The target is serine acetyltransferase from Alphaproteobacteria, an enzyme of cysteine biosynthesis. Its site combines a helical surface, where arginines flank small and hydrophobic residues, with loops bearing aromatic side chains.

Target sequence: MPAAAAEAADAAPRGAALIRQMGLLAVLREDLRTHQGALSRPGLQTLWNYRIGTWAGTLPPGLRQLAGLVYFLGHRFCRNVYGIELFRTARIGRRFLIGHQHGIVIHQYASIGDDCSVRQGVTFGIGTEWVPGQGPVIGNNVSFAPGAIVIGNVRIGDNVSVGPNCVVSTDVPADRSLFIPPPRVIPREPG

The starting design is a 63-residue minibinder: SDDEEEEAQDAFDAFMEILPVLDFYLDYPPGSEGEERREARRLLEANLEYQRAVREERRRARQ

Here is the predicted structure of the unmutated complex.
Amino acid sequence: MPAAAAEAADAAPRGAALIRQMGLLAVLREDLRTHQGALSRPGLQTLWNYRIGTWAGTLPPGLRQLAGLVYFLGHRFCRNVYGIELFRTARIGRRFLIGHQHGIVIHQYASIGDDCSVRQGVTFGIGTEWVPGQGPVIGNNVSFAPGAIVIGNVRIGDNVSVGPNCVVSTDVPADRSLFIPPPRVIPREPG
Amino acid sequence: SDDEEEEAQDAFDAFMEILPVLDFYLDYPPGSEGEERREARRLLEANLEYQRAVREERRRARQ
């Protein structure tokens, strides 16, 4: 059953539920297509490591621990070498695009829908009142331009575009674009 | 069986909870100091406590 048919049937699963519904290989193949078939992209490799982490519990005993260890080592590699921190505890939907690398931190309890994207410098960070098990909840078709920051357990609706360097600390309704106003342009003082 | 699978899943969850502890000590070796280390420890401990509560809830639901 292809991913498109599963999406049309019912609710849009995320994380481990997605793996249970679609199967690991179908999800990995779709991730590859989302990253334009480029096996060497750090974002794809990090996303695949994440998927292995969410899938590991489905394996027979023994093998699941081995897969968990592989995930752990991969997580540290992606974090330390690519600068992309993505935990198996996050709940990510289909066709997630991780554009570029470095400075990307995804909240360990983030819930992210289908057709979302992040770029370099995007952080889903802990707010002032962090509660374990709770994180930001992002809808479908949400894009985060370079340097965008999400603070705390906000909810962002579907079809939202978060512009460069925007800081999101409150809920955002669906069908919105966020941007920082243009900078002031003033004469440079002569030296 | 279902019972054996549930026990195996509990063991796997426990195993996966050890990994963040290892991760913490690899990044903040014994003897290191600082506010960042204290914050990282606080977060680690909060997550471990949460995970224990989740496992406890699951065990209670099975009974």
């Amino acid at each position: 059953m292809p991913a498109a048919a599963a999406e049309a049937a019912d609710a849009a699963p995320r994380g481990a539920a997605l793996i249970r519904q679609m199967g690991l290989l179908a999800v990995l193949r779709e991730d590859l297509r989302t990253h334009q078939g480029a096996l060497s992209r750090p974002g794809l490799q990090t996303l695949w490591n994440y998927r292995i982490g969410t899938w590991a519990g489905t394996l027979p005993p023994g093998l699941r621990q081995l897969a968990g260890l592989v995930y752990f080592l991969g997580h540290r590699f992606c974090r330390n070498v690519y600068g992309i921190e993505l935990f198996r505890t996050a709940r990510i939907g289909r066709r997630f695009l991780i554009g570029h690398q470095h400075g990307i931190v995804i909240h360990q309890y983030a819930s992210i829908g289908d057709d979302c994207s992040v770029r370099q410098g995007v952080t889903f960070g802990i707010g002032t009142e962090w509660v374990p098990g709770q994180g930001p909840v992002i809808g479908n078709n949400v894009s985060f331009a370079p340097g965008a920051i999400v603070i705390g357990n906000v909810r962002i609706g579907d079809n939202v575009s978060v512009g460069p360097n925007c800081v999101v600390s409150t809920d955002v309704p669906a069908d919105r674009s966020l941007f920082i106003p243009p900078p002031r342009v003033i004469p440079r003082e002569p030296g | 069986s279902d019972d054996e699978e549930e026990e195996a899943q509990d063991a796997f969850d426990a195993f996966m909870e050890i990994l963040p502890v290892l991760d913490f000590y690899l990044d903040y070796p014994p003897g290191s100091e600082g506010e960042e280390r204290r914050e990282a420890r606080r977060l680690l401990e909060a997550n471990l406590e949460y995970q224990r509560a989740v496992r406890e809830e699951r065990r209670r639901a099975r009974q």

The binder's first helix lies along the target's helical surface, from Ala56 to Arg79, and its second meets the target's loops around Tyr109 and Trp130. All structures and effects on binding described here are computed, not measured in a laboratory.

## Variant 1

Would the Pro20Ala, Leu43Gln, Gln51Gly variant be a stronger or a weaker candidate for binding?

Prediction: Much stronger, it seems. Gln43 rests against target Trp130 as leucine did, while Gly51 gives up a hydrogen bond to target Tyr109. Position 20 makes no steady contact, but removing proline may regularize the first helix, which now also touches target Leu69. No single substitution can be credited, and all three enter the working design.

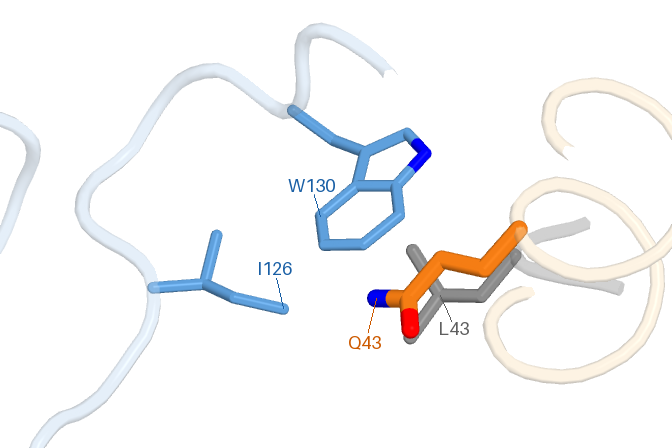
Leu43Gln beside target Ile126 and Trp130, with the old side chain gray, the new one orange and target residues blue. In every panel, a dashed line is a polar contact in that particular model; the discussion ignores those that don't recur across predictions.

## Variant 2

Is the Phe12Val, Ala46Tyr, Tyr50Ala variant better, worse or a tie?

Prediction: Far worse. The binder cannot be placed reliably. Phe12 had covered target Ala56, Gly57 and Gly68, and Tyr50 had met target Pro132 and Gly133, so shrinking both plausibly loosens both helices.

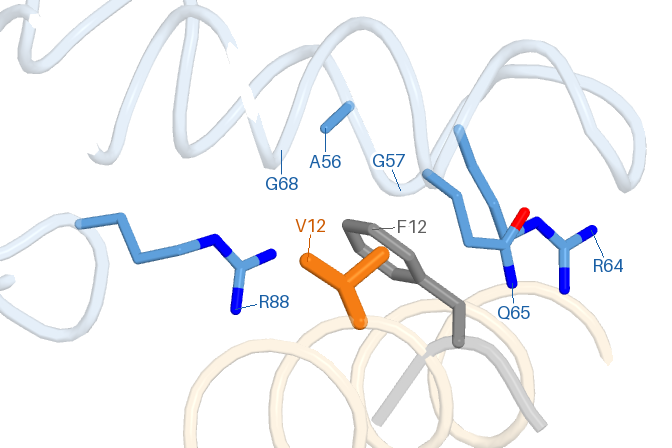
Phe12Val among target Ala56, Gly57, Arg64 and Gly68.

## Variant 3

Would Phe12Met, Asn47Ser and Glu57Gln make the binder better?

Prediction: Probably not; it looks much worse. Met12 misses target Gln65, Gly68 and Arg88, which the ring reached. The shorter Ser47 loses hydrogen bonds to target Gln108 and Tyr109. Either loss could matter, while binder position 57 makes no steady contact.

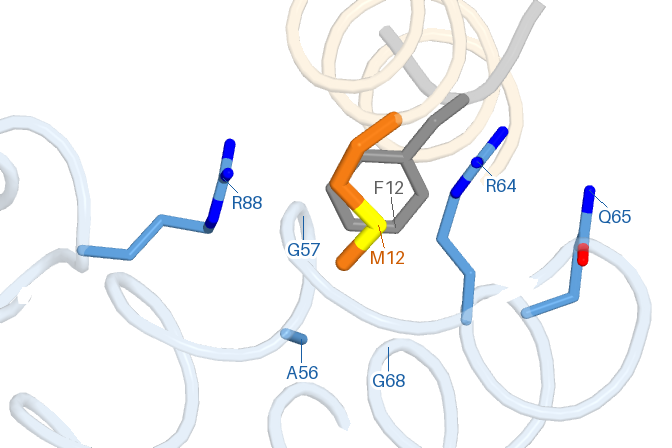
Phe12Met with target Ala56, Gly57, Arg64 and Arg88.

## Variant 4

Would Phe12Gln, Asp23Leu and Glu57Met give a stronger or a weaker candidate?

Prediction: Far weaker, it seems. No dependable binding arrangement emerges. Likely causes are the missing ring at position 12 and the loss of Asp23's charge, which had paired with target Arg76 and Arg79.

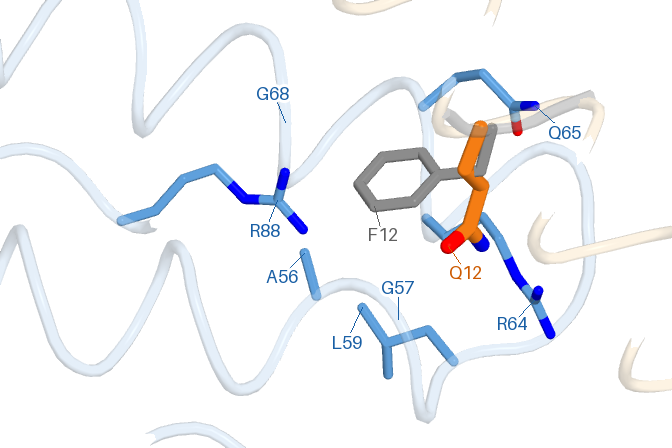
Phe12Gln, overlaid on the earlier design's pose, near target Ala56, Gly57 and Arg64.

## Variant 5

Which tag fits Ala11Asp: better, worse or tie?

Prediction: Better. Alanine only grazed target Gln65, whereas aspartate hydrogen-bonds to it and forms a salt bridge with target Arg64. Binder Glu5 and Gln9 release that arginine, and binder Asp13 pairs with target Arg88. An acid appears to suit this positively charged edge, and Asp11 joins the working design.

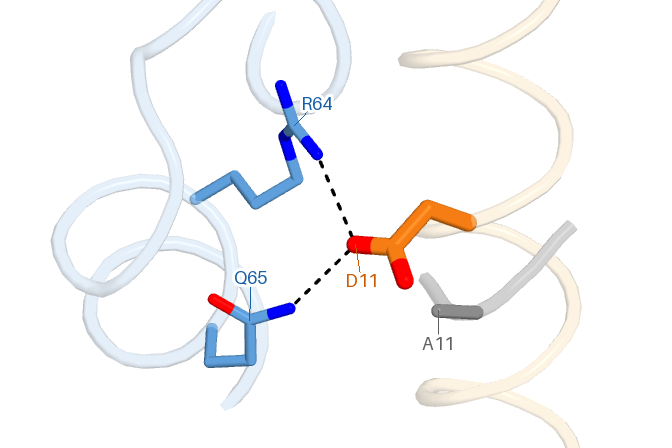
Ala11Asp beside target Arg64 and Gln65.

## Variant 6

Would Phe15Met, Leu19Phe and Ala46Arg improve the binder?

Prediction: Probably not; it looks worse. Phe19 adds contact with target Leu69, and Arg46 hydrogen-bonds to the backbone of target Trp130. Met15 still meets target Gln65, but binder Asp11 loses both its polar links. The added contacts apparently do not repay the costs.

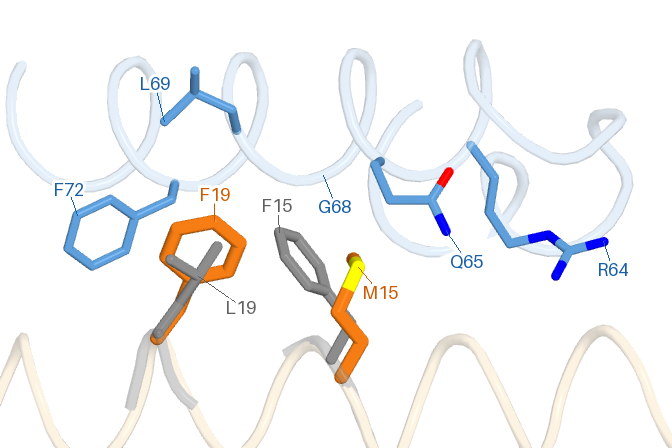
Leu19Phe and Phe15Met near target Gln65, Leu69 and Phe72.

## Variant 7

Is the Glu5Ile, Phe12Trp, Leu26Tyr variant a stronger or a weaker candidate?

Prediction: Much weaker, it seems. Its placement on the target is uncertain. Glu5 had no steady partner, but Phe12 lay close against the target's glycines and Leu26 against target Phe72 and Arg76. Larger side chains may crowd either spot.

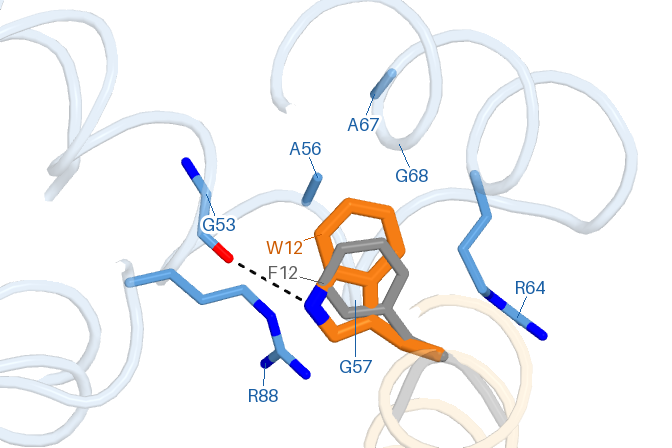
Phe12Trp among target Gly53, Ala56, Gly57 and Gly68.

## Variant 8

Is the Arg42Gln, Asn47Gln, Tyr50Lys variant better, worse or a tie?

Prediction: Roughly a tie, so the working design stays. Position 42 is peripheral. Gln47 loses the hydrogen bonds to target Gln108 and Tyr109, while Lys50 gains one to the backbone of target Pro132. Target Arg64 switches from binder Asp11 back to Glu5 and Gln9. These exchanges may cancel out.

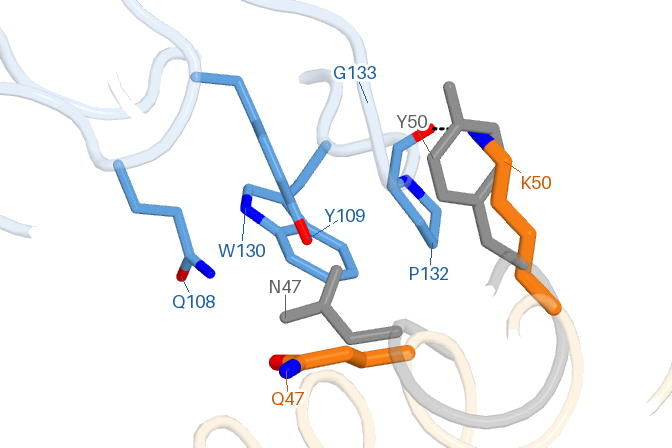
Asn47Gln and Tyr50Lys near target Gln108, Tyr109 and Pro132.

## Variant 9

Would Asp13Tyr make the binder better?

Prediction: Probably not; it looks worse. Tyrosine forfeits the salt bridge to target Arg88 and finds no lasting partner, and binder Asp11 also loses its links. An acid seems preferable here, although variant 8 ties without these same bonds, so they are not the whole explanation.

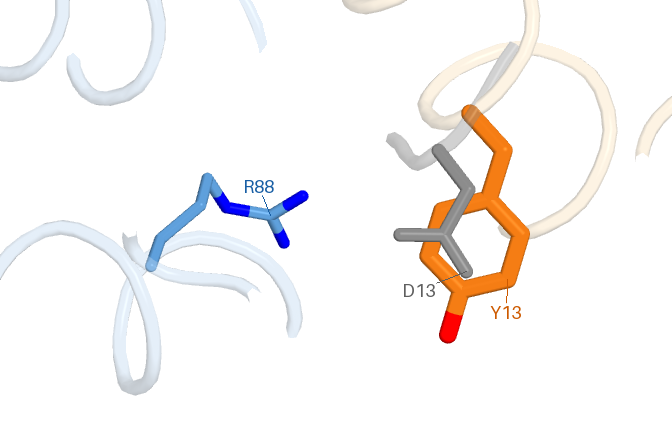
Asp13Tyr beside target Arg88.

## Variant 10

Would Phe12Trp, Phe15Thr and Asn47Phe give a stronger or a weaker candidate?

Prediction: Weaker, it seems. Trp12 keeps most of phenylalanine's contacts but misses target Arg88. Thr15 gains a hydrogen bond to target Gln65, while Phe47 cannot make asparagine's bonds to target Gln108 and Tyr109. Tryptophan can thus be accommodated, though its share of the decline is unknown.

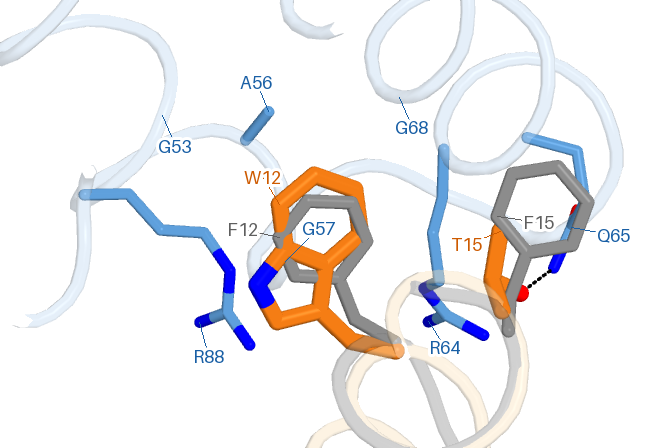
Phe12Trp and Phe15Thr with target Gly57, Arg64, Gln65 and Arg88.

## Variant 11

Which tag fits Ala8Asp, Phe15Asn and Leu22His together: better, worse or tie?

Prediction: Far worse. No convincing complex emerges. Ala8 had only brushed target Gly57 and Arg64, while Phe15 leaned on target Gln65 and Leu22 on target Phe72. Making all three polar probably erodes the first helix's hydrophobic face.

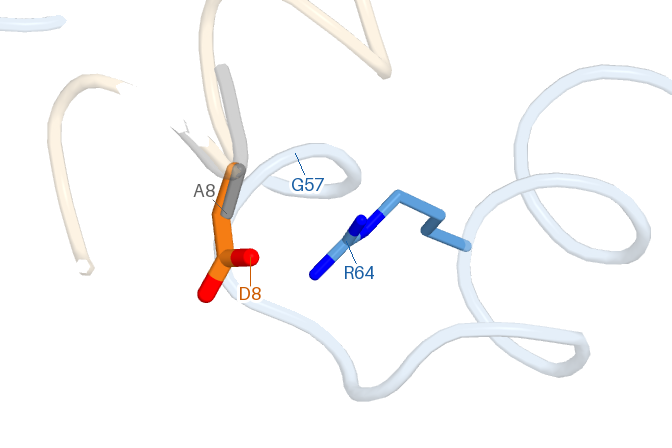
Ala8Asp, overlaid on the earlier design's pose, near target Gly57 and Arg64.

## Variant 12

Would Phe15Met alone improve the binder?

Prediction: Probably not; it looks worse. Methionine keeps contact with target Gln65 and adds Gly68, but binder Asp11 and Asp13 lose their salt bridges. The rigid ring may seat this stretch better than a flexible chain, which could also bear on variant 6.

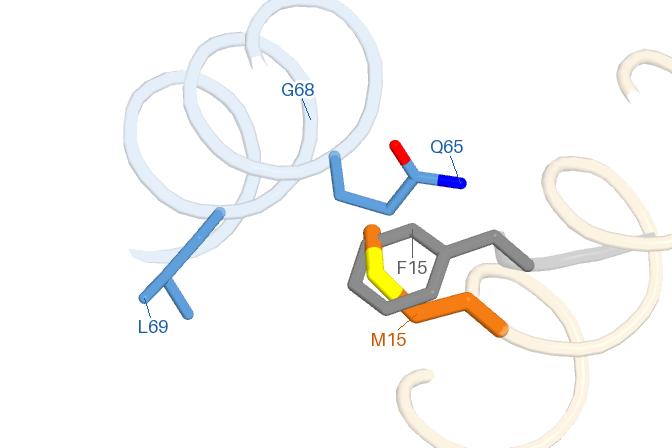
Phe15Met beside target Gln65, Gly68 and Leu69.

## Variant 13

Would Leu19Glu give a stronger or a weaker candidate?

Prediction: Far weaker, it seems. Glutamate still lies against target Phe72, and only binder Asp11's hydrogen bond to target Gln65 disappears. The contacts hardly explain so large a drop. A likely cause is the cost of stripping water from a charge in a hydrophobic patch.

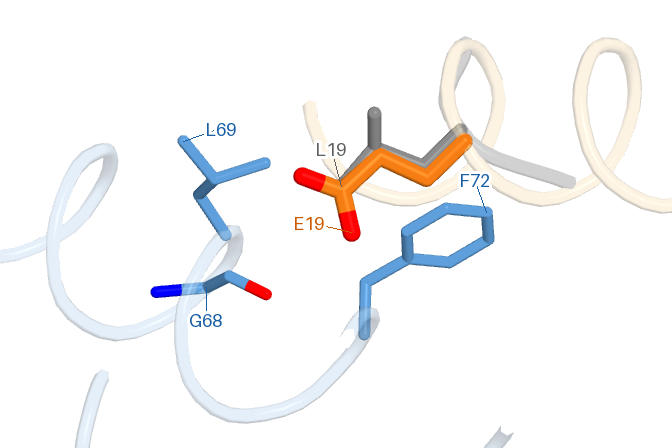
Leu19Glu near target Gly68, Leu69 and Phe72.

## Variant 14

Is Gln43Arg better, worse or a tie?

Prediction: About a tie, and it is not kept. Arginine still lies along target Trp130 and also reaches Ile126, suggesting that either long polar side chain serves. Binder Asp11 and Asp13 lose their salt bridges, perhaps offset as Glu5 and Gln9 return to target Arg64.

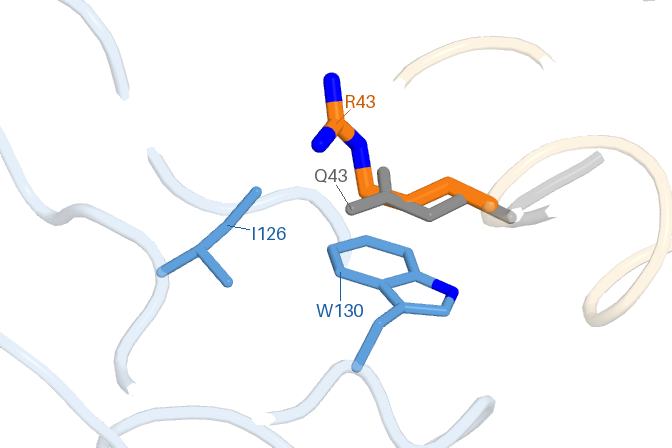
Gln43Arg beside target Ile126 and Trp130.

## Variant 15

Would Asp11Trp, Gln43Phe and Ala46Trp make the binder better?

Prediction: Probably not; it looks worse. Phe43 and Trp46 touch target Trp130 as their predecessors did, with Phe43 adding target Ile126. Trp11 loses the salt bridge to target Arg64 and merely skims Gln65, plausibly undoing the gain of variant 5.

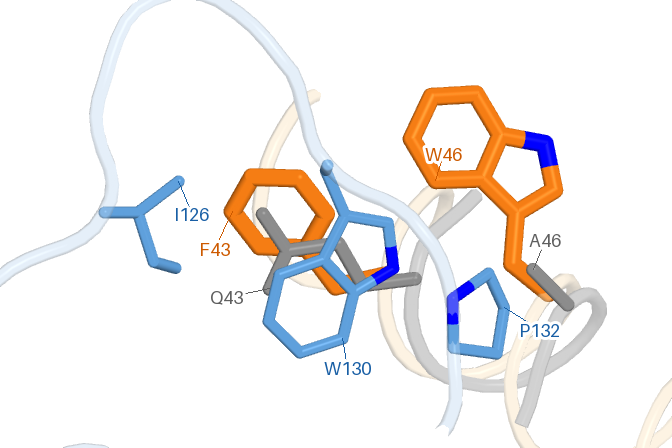
Gln43Phe and Ala46Trp near target Ile126, Trp130 and Pro132.

## What the target wants

The best design overall is variant 5, which carries Ala11Asp, Pro20Ala, Leu43Gln and Gln51Gly. It is predicted to be far better than the start, with a confidently modelled interface.

Final sequence: SDDEEEEAQDDFDAFMEILAVLDFYLDYPPGSEGEERREARRQLEANLEYGRAVREERRRARQ

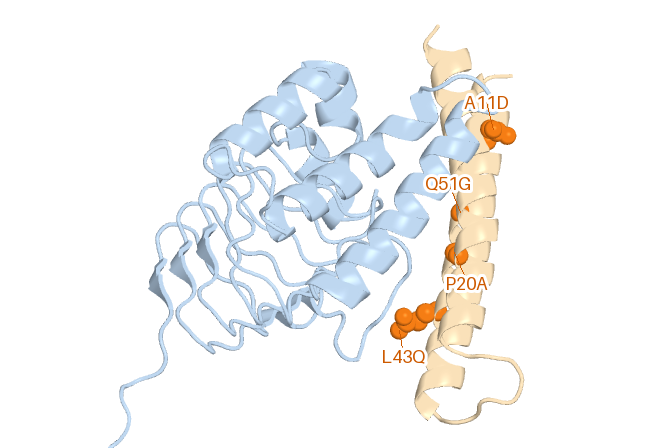
The final complex, with the target pale blue, the binder pale orange and side chains that differ from the start as orange spheres.

The predictions favor a first helix with a hydrophobic face of Phe12, Phe15, Met16, Leu19, Leu22 and Leu26, covering the target from Ala56 to Arg76. Single substitutions support Phe15 and Leu19. Every variant replacing Phe12 fares worse, though each carries other changes. Around that face, the predictions favor acids: Asp11 near target Arg64, Asp13 near target Arg88 and, on less direct evidence, Asp23 and Asp27 near target Arg76 and Arg79.

The second helix meets the target's loops through Gln43, Ala46, Asn47 and Tyr50, and appears to tolerate some polar exchanges. The predictions argue against a negative charge at binder position 19 and, more tentatively, against proline at 20, a more polar contact face on the first helix, and bulky replacements that add contact at the expense of polar pairings.